# Designing a nanobody against the plasmid replication, integration and excision activator

Target, the plasmid replication, integration and excision activator: MAIQSAIPVSFEAFFPRGAFVVGEVEPIVKWSDDGQRQGQDLDKNSGHPLWQVRVIDADPDAKKGQGEVTIKIASISEPQLPPELNGLPFRPALFEGLTVTPYVKEGQGRPRVAYSLRAREMKPAPKPRGSE

Starting nanobody, numbered sequentially along the chain: DVQLVESGGGSVQAGGSLRLSCAASGRLISEFFLAWFRQAPGKEREFVVAIMGRYEFQSYADSVKGRFTISVDNAKDTVYLQMNSLKPEDTAVYYCAAYKFIRIGYGNYTYWGLGTQVTVSS

Predicted starting complex, target first:
């Protein structure tokens, strides 16, 4: 019995208030042990290039410093950003195939559990029903 | 409902500074993305800066980067815009806006202040 790398979670369970993408899609760079850039990192399971996006949890009760996360996306091509909301630099988004990988994070005296997020796909958030 | 009241506008010479305030009532502003927009005569309203109060995420229009600073005092439910090194092209009515997102796919609300005039003379 072994806990594998990634645990599937629903988007609605993880982001019950929604999520916003900020900034641009960035490639994840692979580095050698001696610090040389080795191109774009690849997802071990699919072999697809890895990308990352900065995501803001829309939950107003998120603790200070815990409302922004990075989500990694394995995709052959650069993921398309959802449209901006009303001229603001925020892009309402949903993420399909969301997974969470727990890991031990060293720092501040005690090890802590931290979480790495991955998604198969990033899409625009759906419109509110019955409204524009 | 949230009511937004801007203050701190006025006239200043180029190179000067002004600090705008936007006081919110009715609800805690920590629940909102907060923004400043501006509109010069004969032009469309344009984005200036946004902040998510509890997450401290900030995004500035290129035309104001390095000169303007947004901040939030959650205890007073007030957002501030410190405007330094003002230029005549900064002359506009400045609007405070608050955006509340209940759930993606459900009702989202934007609240606007009435605006405060900023005039920068050369």
């Amino acid at each position: 019995m072994a806990i594998q790398s990634a645990i599937p979670v629903s988007f609605e369970a993880f982001f019950p208030r929604g999520a916003f993408v900020v900034g641009e899609v960035e490639p994840i760079v692979k580095w050698s042990d001696d610090g040389q850039r080795q191109g774009q990192d690849l997802d071990k399971n699919s072999g697809h290039p890895l990308w990352q996006v900065r995501v803001i949890d829309a939950d107003p009760d998120a603790k200070k410093g815990q409302g922004e996360v990075t989500i990694k996306i394995a995709s052959i091509s650069e993921p398309q950003l959802p449209p901006e909301l009303n001229g603001l630099p925020f892009r309402p988004a949903l993420f399909e195939g969301l997974t969470v990988t727990p890991y031990v994070k060293e720092g501040q005296g005690r090890p802590r559990v931290a979480y790495s997020l991955r998604a198969r796909e990033m899409k625009p958030a759906p419109k509110p029903r019955g409204s524009e | 409902d949230v009511q937004l009241v801007e203050s701190g506008g006025g006239s200043v010479q180029a190179g000067g500074s002004l600090r705008l305030s936007c006081a919110a009532s009715g609800r805690l502003i920590s629940e909102f993305f907060l923004a400043w927009f501006r509109q010069a005569p004969g032009k469309e309203r344009e984005f200036v800066v946004a902040i998510m109060g509890r997450y401290e995420f900030q995004s500035y229009a290129d035309s104001v980067k390095g000169r303007f600073t947004i901040s939030v005092d959650n205890a007073k439910d007030t957002v501030y815009l410190q405007m330094n090194s003002l230029k005549p092209e900064d002359t506009a009515v400045y609007y405070c806006a608050a955006y509340k997102f209940i759930r993606i796919g459900y009702g989202n609300y934007t609240y606007w202040g009435l605006g405060t005039q900023v005039t920068v003379s050369s």

Every structure and binding outcome here is a computed prediction, and none has been measured.

## F33I, Y55K, I102Q and R103V

With F33I, Y55K, I102Q and R103V, the nanobody performs about as well in silico as the start, which remains the running best. In CDR1, isoleucine 33 meets the target's F20 and F90 just as phenylalanine does, suggesting that this site needs no ring. In CDR2, K55 gives up the tyrosine's contact with target A62. In CDR3, position 102 stays peripheral, while V103 settles against target R17 and G18 and the binder's I104 loses G18.

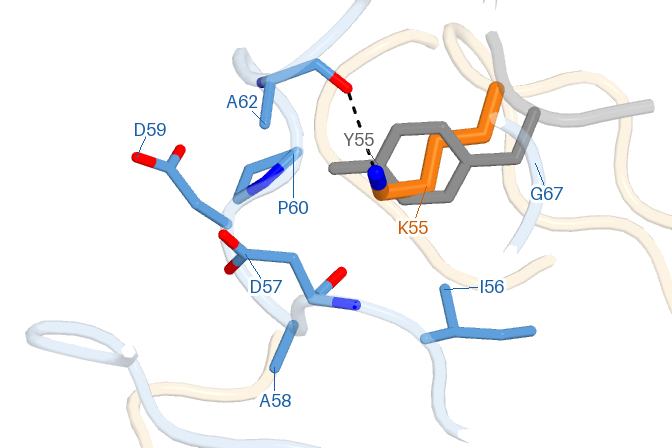
Y55K near target I56, P60 and A62, with the old side chain gray, the new one orange and target residues blue. Dashes in these pictures mark polar contacts in a single prediction; the text follows the consensus of the predictions, so the two can differ.

## F33I, R54E and I104M

Combining F33I with R54E and I104M leaves predicted binding essentially unchanged, and the swaps are dropped. The binder's R54, in CDR2, hydrogen-bonds to the backbone of target P60 and A62, whereas glutamate only grazes them. Methionine at CDR3 position 104 loses the isoleucine's hold on target G18 and A125. New contacts from binder M52 to target F20 and F90 may offset these losses.

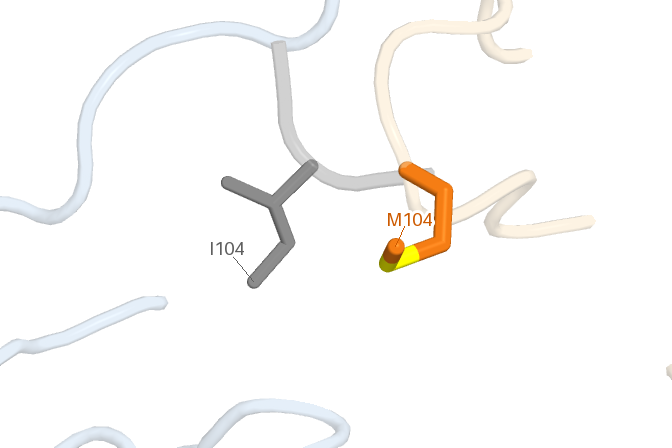
I104M, with the old binder laid onto the new pose and no target residue near enough to draw.

## Y99L, F101Y and G105L

The CDR3 swaps Y99L, F101Y and G105L roughly match the start in silico and are not kept. Leucine 99 retains target L88 and adds L85, an aliphatic side chain among its own kind. Tyrosine 101 stays on target F20 but trades L85 for P92. Position 105 remains at the fringe, and although binder R103 and Y106 gain contacts, I104 again loses target G18.

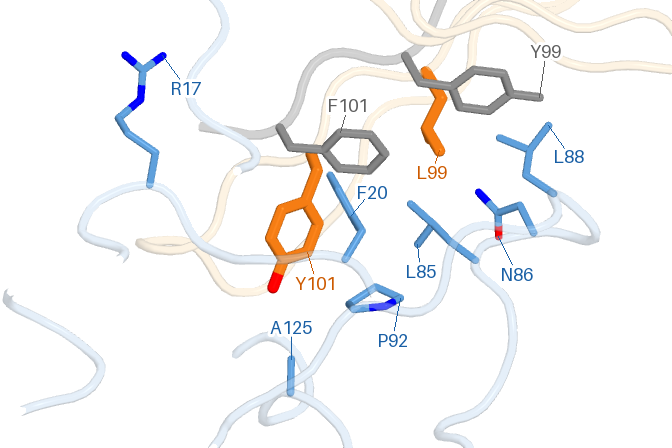
F101Y and Y99L with target F20, L85, L88 and P92.

## R54N, F57I, R103Y and Y106W

The variant carrying R54N, F57I, R103Y and Y106W is expected to bind about as strongly as the start, so the start stands. Where arginine 103 merely brushes the target, tyrosine lies across its F11, R17, G18, A125 and P126. W106 stays marginal. Meanwhile, in CDR2, N54 loses the arginine's hydrogen bonds, and I57 keeps target I56 but exchanges V22 and F90 for E68. Gains in one loop plausibly cancel losses in the other.

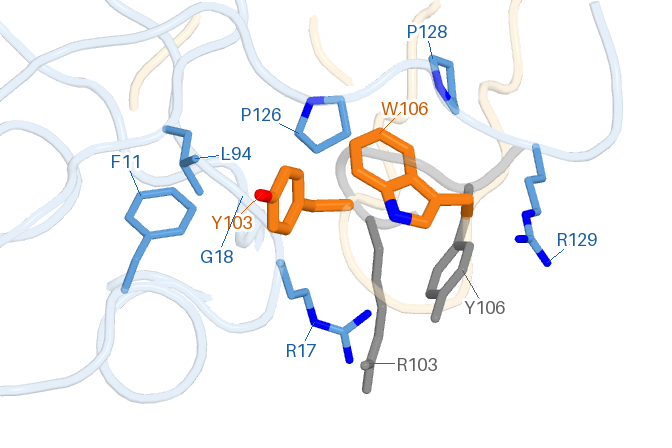
R103Y and Y106W with target F11, R17, G18, P126 and P128.

## F33I, F57Y and F101Y

Together, F33I, F57Y and F101Y outperform the start in silico, and this variant becomes the running best. Binder I33 holds target F20 and F90 and also reaches L88. Tyrosine 57 preserves the phenylalanine's seat on target V22, I56 and F90, while tyrosine 101 keeps target F20 and replaces L85 with A58 and P92. Elsewhere, binder M52 joins target F20 and F90, and binder R103 meets target R17. Fuller coverage of this hydrophobic patch is a likely explanation, though no single swap can take the credit.

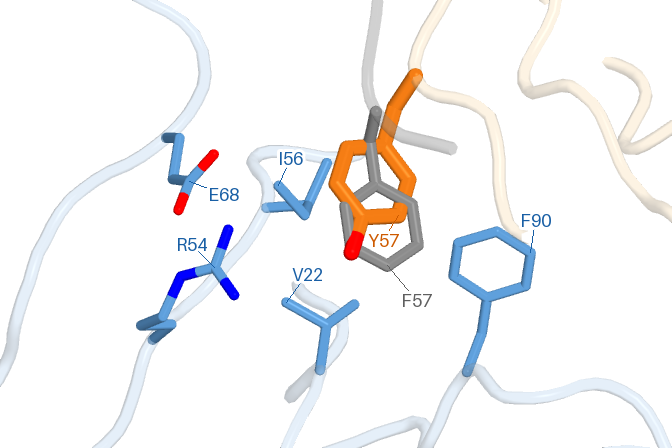
F57Y with the target's V22, R54, I56, E68 and F90.

## I104A

I104A alone is expected to make a far stronger binder, and it is carried forward. In the previous running best, this CDR3 isoleucine rests against target F11, G18, A125 and P126. Alanine instead nestles among target G18, A19, F20 and P92, and its backbone hydrogen-bonds to the backbone of target R17. Such bonds require the main chains to come close, so the likely inference is that a methyl group permits an approach that a larger side chain obstructs.

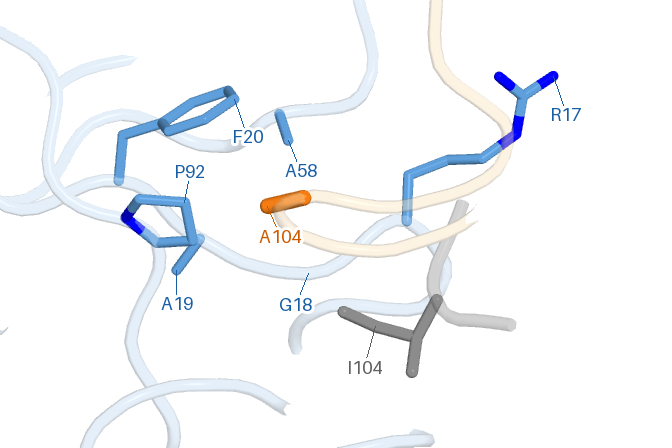
I104A with target R17, G18, A19, F20 and P92, the old binder laid onto the new pose.

## F32S

F32S makes no appreciable difference in silico and is left behind. Neither phenylalanine nor serine at this CDR1 position touches the target consistently, which probably explains why so large a change in chemistry matters so little.

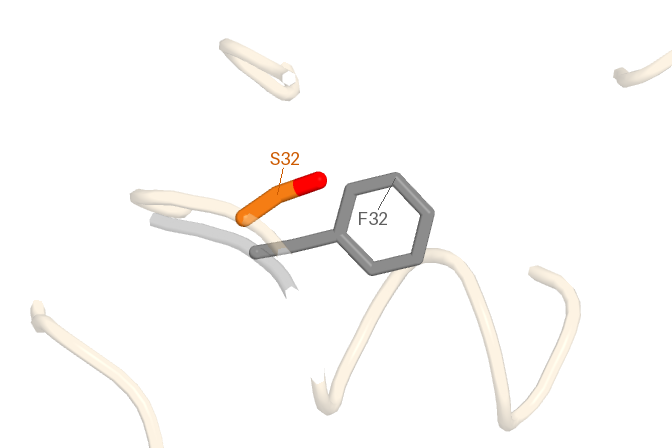
F32S, with no target residue close enough to show.

## Y57P, Y99V and G105Y

A weaker binder is expected from Y57P, Y99V and G105Y, so the running best stays. Proline 57 keeps only target I56, giving up V22 and F90, and its constrained backbone may also distort CDR2. Valine 99 retains target L88 but no longer reaches L85. Tyrosine 105 gains target A125 and P126, while the binder's neighbouring A104 loses target P92. New hydrogen bonds to target P16 and N86 apparently fail to compensate for the thinner hydrophobic contact, but the swaps cannot be judged separately.

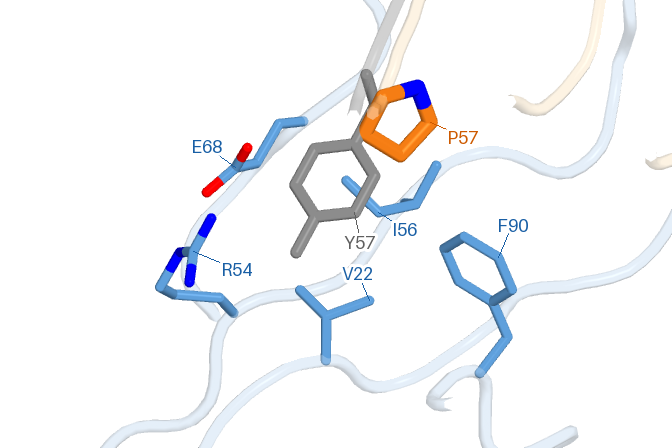
Y57P with target V22, I56 and F90.

## R54S, Y55N, Y99L and T110M

The set R54S, Y55N, Y99L and T110M outperforms the running best in silico and replaces it. In CDR3, leucine 99 keeps the tyrosine's contacts with target L85 and L88 and adds N86. Threonine 110 hardly reaches target N86, whereas the longer, nonpolar methionine lies against both N86 and L88.

CDR2 loosens: S54 touches target P60 without the earlier backbone hydrogen bond, and N55 largely surrenders the tyrosine's hold on target I56, D57 and G67. Better packing along the target's leucine-bearing loop may outweigh these losses, although no swap is tested alone.

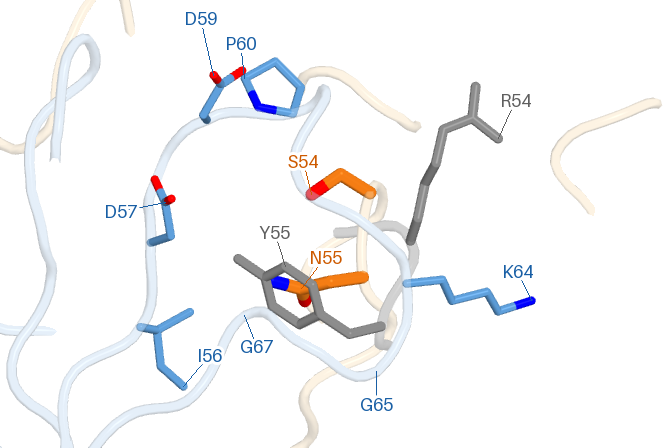
Y55N and R54S with target I56, D57, P60 and G67.

## E56I, S59K and Y101S

With E56I, S59K and Y101S, the design underperforms in silico, and the swaps are discarded. Isoleucine 56 touches target G67 but cannot replace the glutamate's salt bridge to target K64. Lysine 59, also in CDR2, makes firmer contact with target P89. Serine 101 gains a backbone hydrogen bond to target R17, yet loses the tyrosine's packing against target F20 and A58 and its bond to the A58 backbone. The missing charge, the missing ring or both could be responsible.

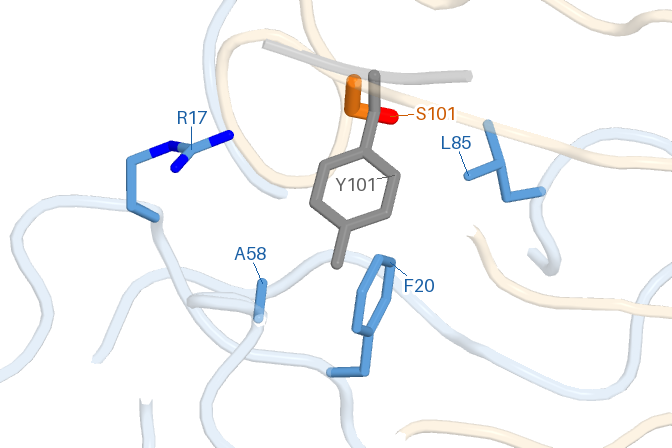
Y101S with target R17, F20, A58 and L85.

## R103L

The single swap R103L is expected to give a weaker binder and is not adopted. Both side chains lean on target R17, so the difference appears in the neighbours: binder I102 and A104 lose their hydrogen bonds with target R17, and binder Y101 loses its bond to target A58. Arginine may help hold CDR3 in register. Valine and tyrosine are tolerated here in earlier combinations, but those precede A104 and its backbone bond.

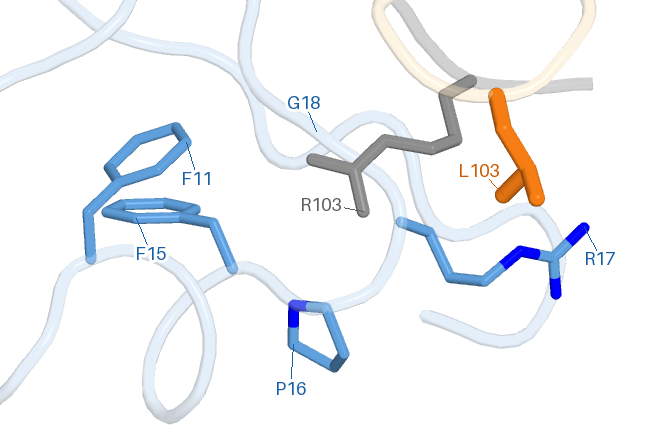
R103L with target F11, P16, R17 and G18.

## A104L

A104L underperforms the running best in silico, so alanine stays. Leucine touches target P126 and abandons the alanine's site at G18, A19, F20 and P92. The backbone bonds from binder positions 102 and 104 to target R17 also vanish. Isoleucine, methionine and leucine all fail to sit as alanine does, which supports a size limit here.

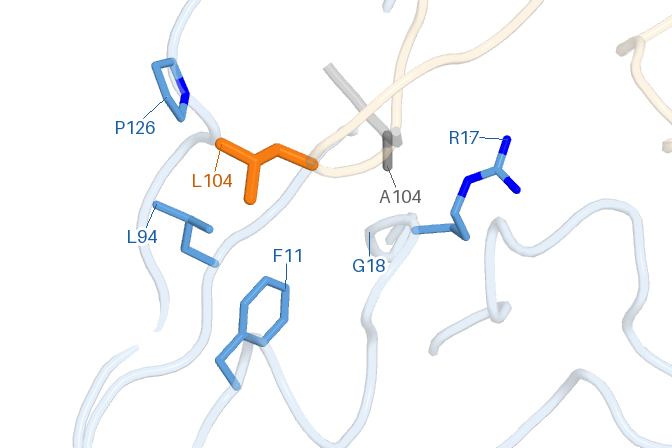
A104L with target R17, G18 and P126, the old binder laid onto the new pose.

## G53Q

Predicted binding holds level with G53Q, which is not retained. Neither residue at this CDR2 position makes lasting contact with the target. Binder N55 and Y101 pick up interactions, but these bring no evident benefit.

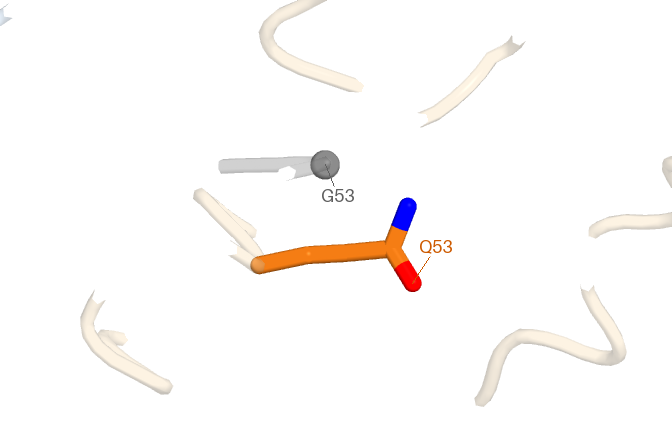
G53Q, with no target residue within drawing range.

## S30R

S30R performs on a par with the running best in silico, and serine remains. In CDR1, serine only skims target P60, while arginine hydrogen-bonds to that residue's backbone and forms a salt bridge with target D61. The contacts alone do not explain the tie. The cost of desolvating and ordering a long, charged side chain may cancel the gain.

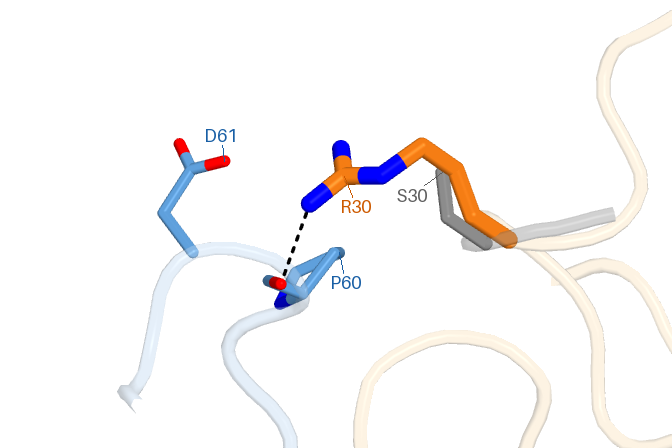
S30R with target P60 and D61.

## M52I, I102D and R103L

The variant with M52I, I102D and R103L is expected to be a weaker binder and is set aside. In CDR2, isoleucine 52 keeps target F20 and F90 but lacks the methionine's reach to I56. Aspartate 102 loses the backbone bond to target R17 and forms no salt bridge in return. Leucine 103 shifts from target R17 to G18, and binder Y101 and A104 lose their hydrogen bonds. Because R103L is unfavorable alone, the other swaps need not be at fault.

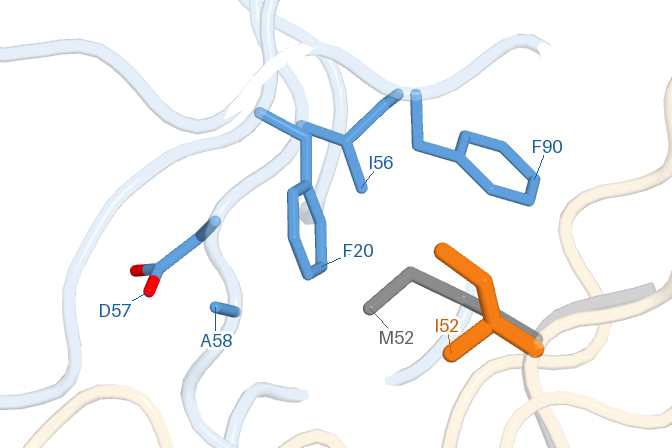
M52I with target F20, I56 and F90.

## The overall best design

The best design carries F33I, R54S, Y55N, F57Y, Y99L, F101Y, I104A and T110M. It is expected to be a far stronger binder than the start, and its interface is predicted with confidence.

Its sequence: DVQLVESGGGSVQAGGSLRLSCAASGRLISEFILAWFRQAPGKEREFVVAIMGSNEYQSYADSVKGRFTISVDNAKDTVYLQMNSLKPEDTAVYYCAALKYIRAGYGNYMYWGLGTQVTVSS

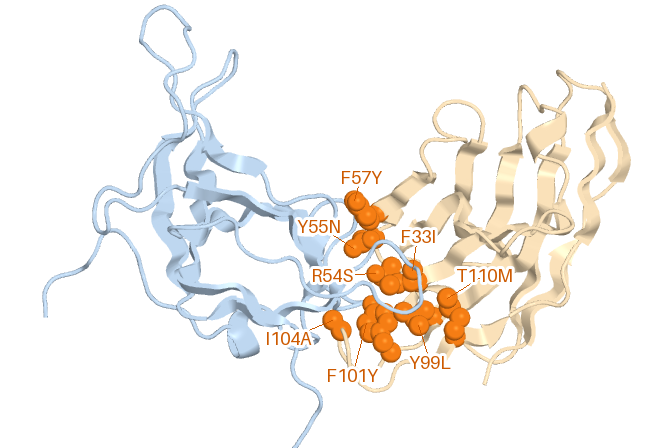
The whole final complex, with the target pale blue, the binder pale orange and side chains that differ from the start as orange spheres.

## What this target wants from a binder

The predictions favor nonpolar cover over the target's F20, V22, I56 and F90, supplied by binder I33, M52, Y57 and Y101, with Y101 also bonding to the backbone of target A58. Along the target's L85 to P89 loop, they favor leucine at binder position 99 and methionine at 110, beside framework F37 and F47. Binder E56 offers a negative charge to target K64. These preferences rest on contacts and grouped swaps.

The clearest evidence concerns CDR3, where a small alanine at 104 and arginine at 103 appear to let the binder's backbone bond with target R17. The predictions argue against bulk at 104 and leucine at 103 and, less certainly, against proline at 57, serine at 101 or loss of the charge at 56. The swaps tried at binder positions 30, 32 and 53 offer no predicted gain.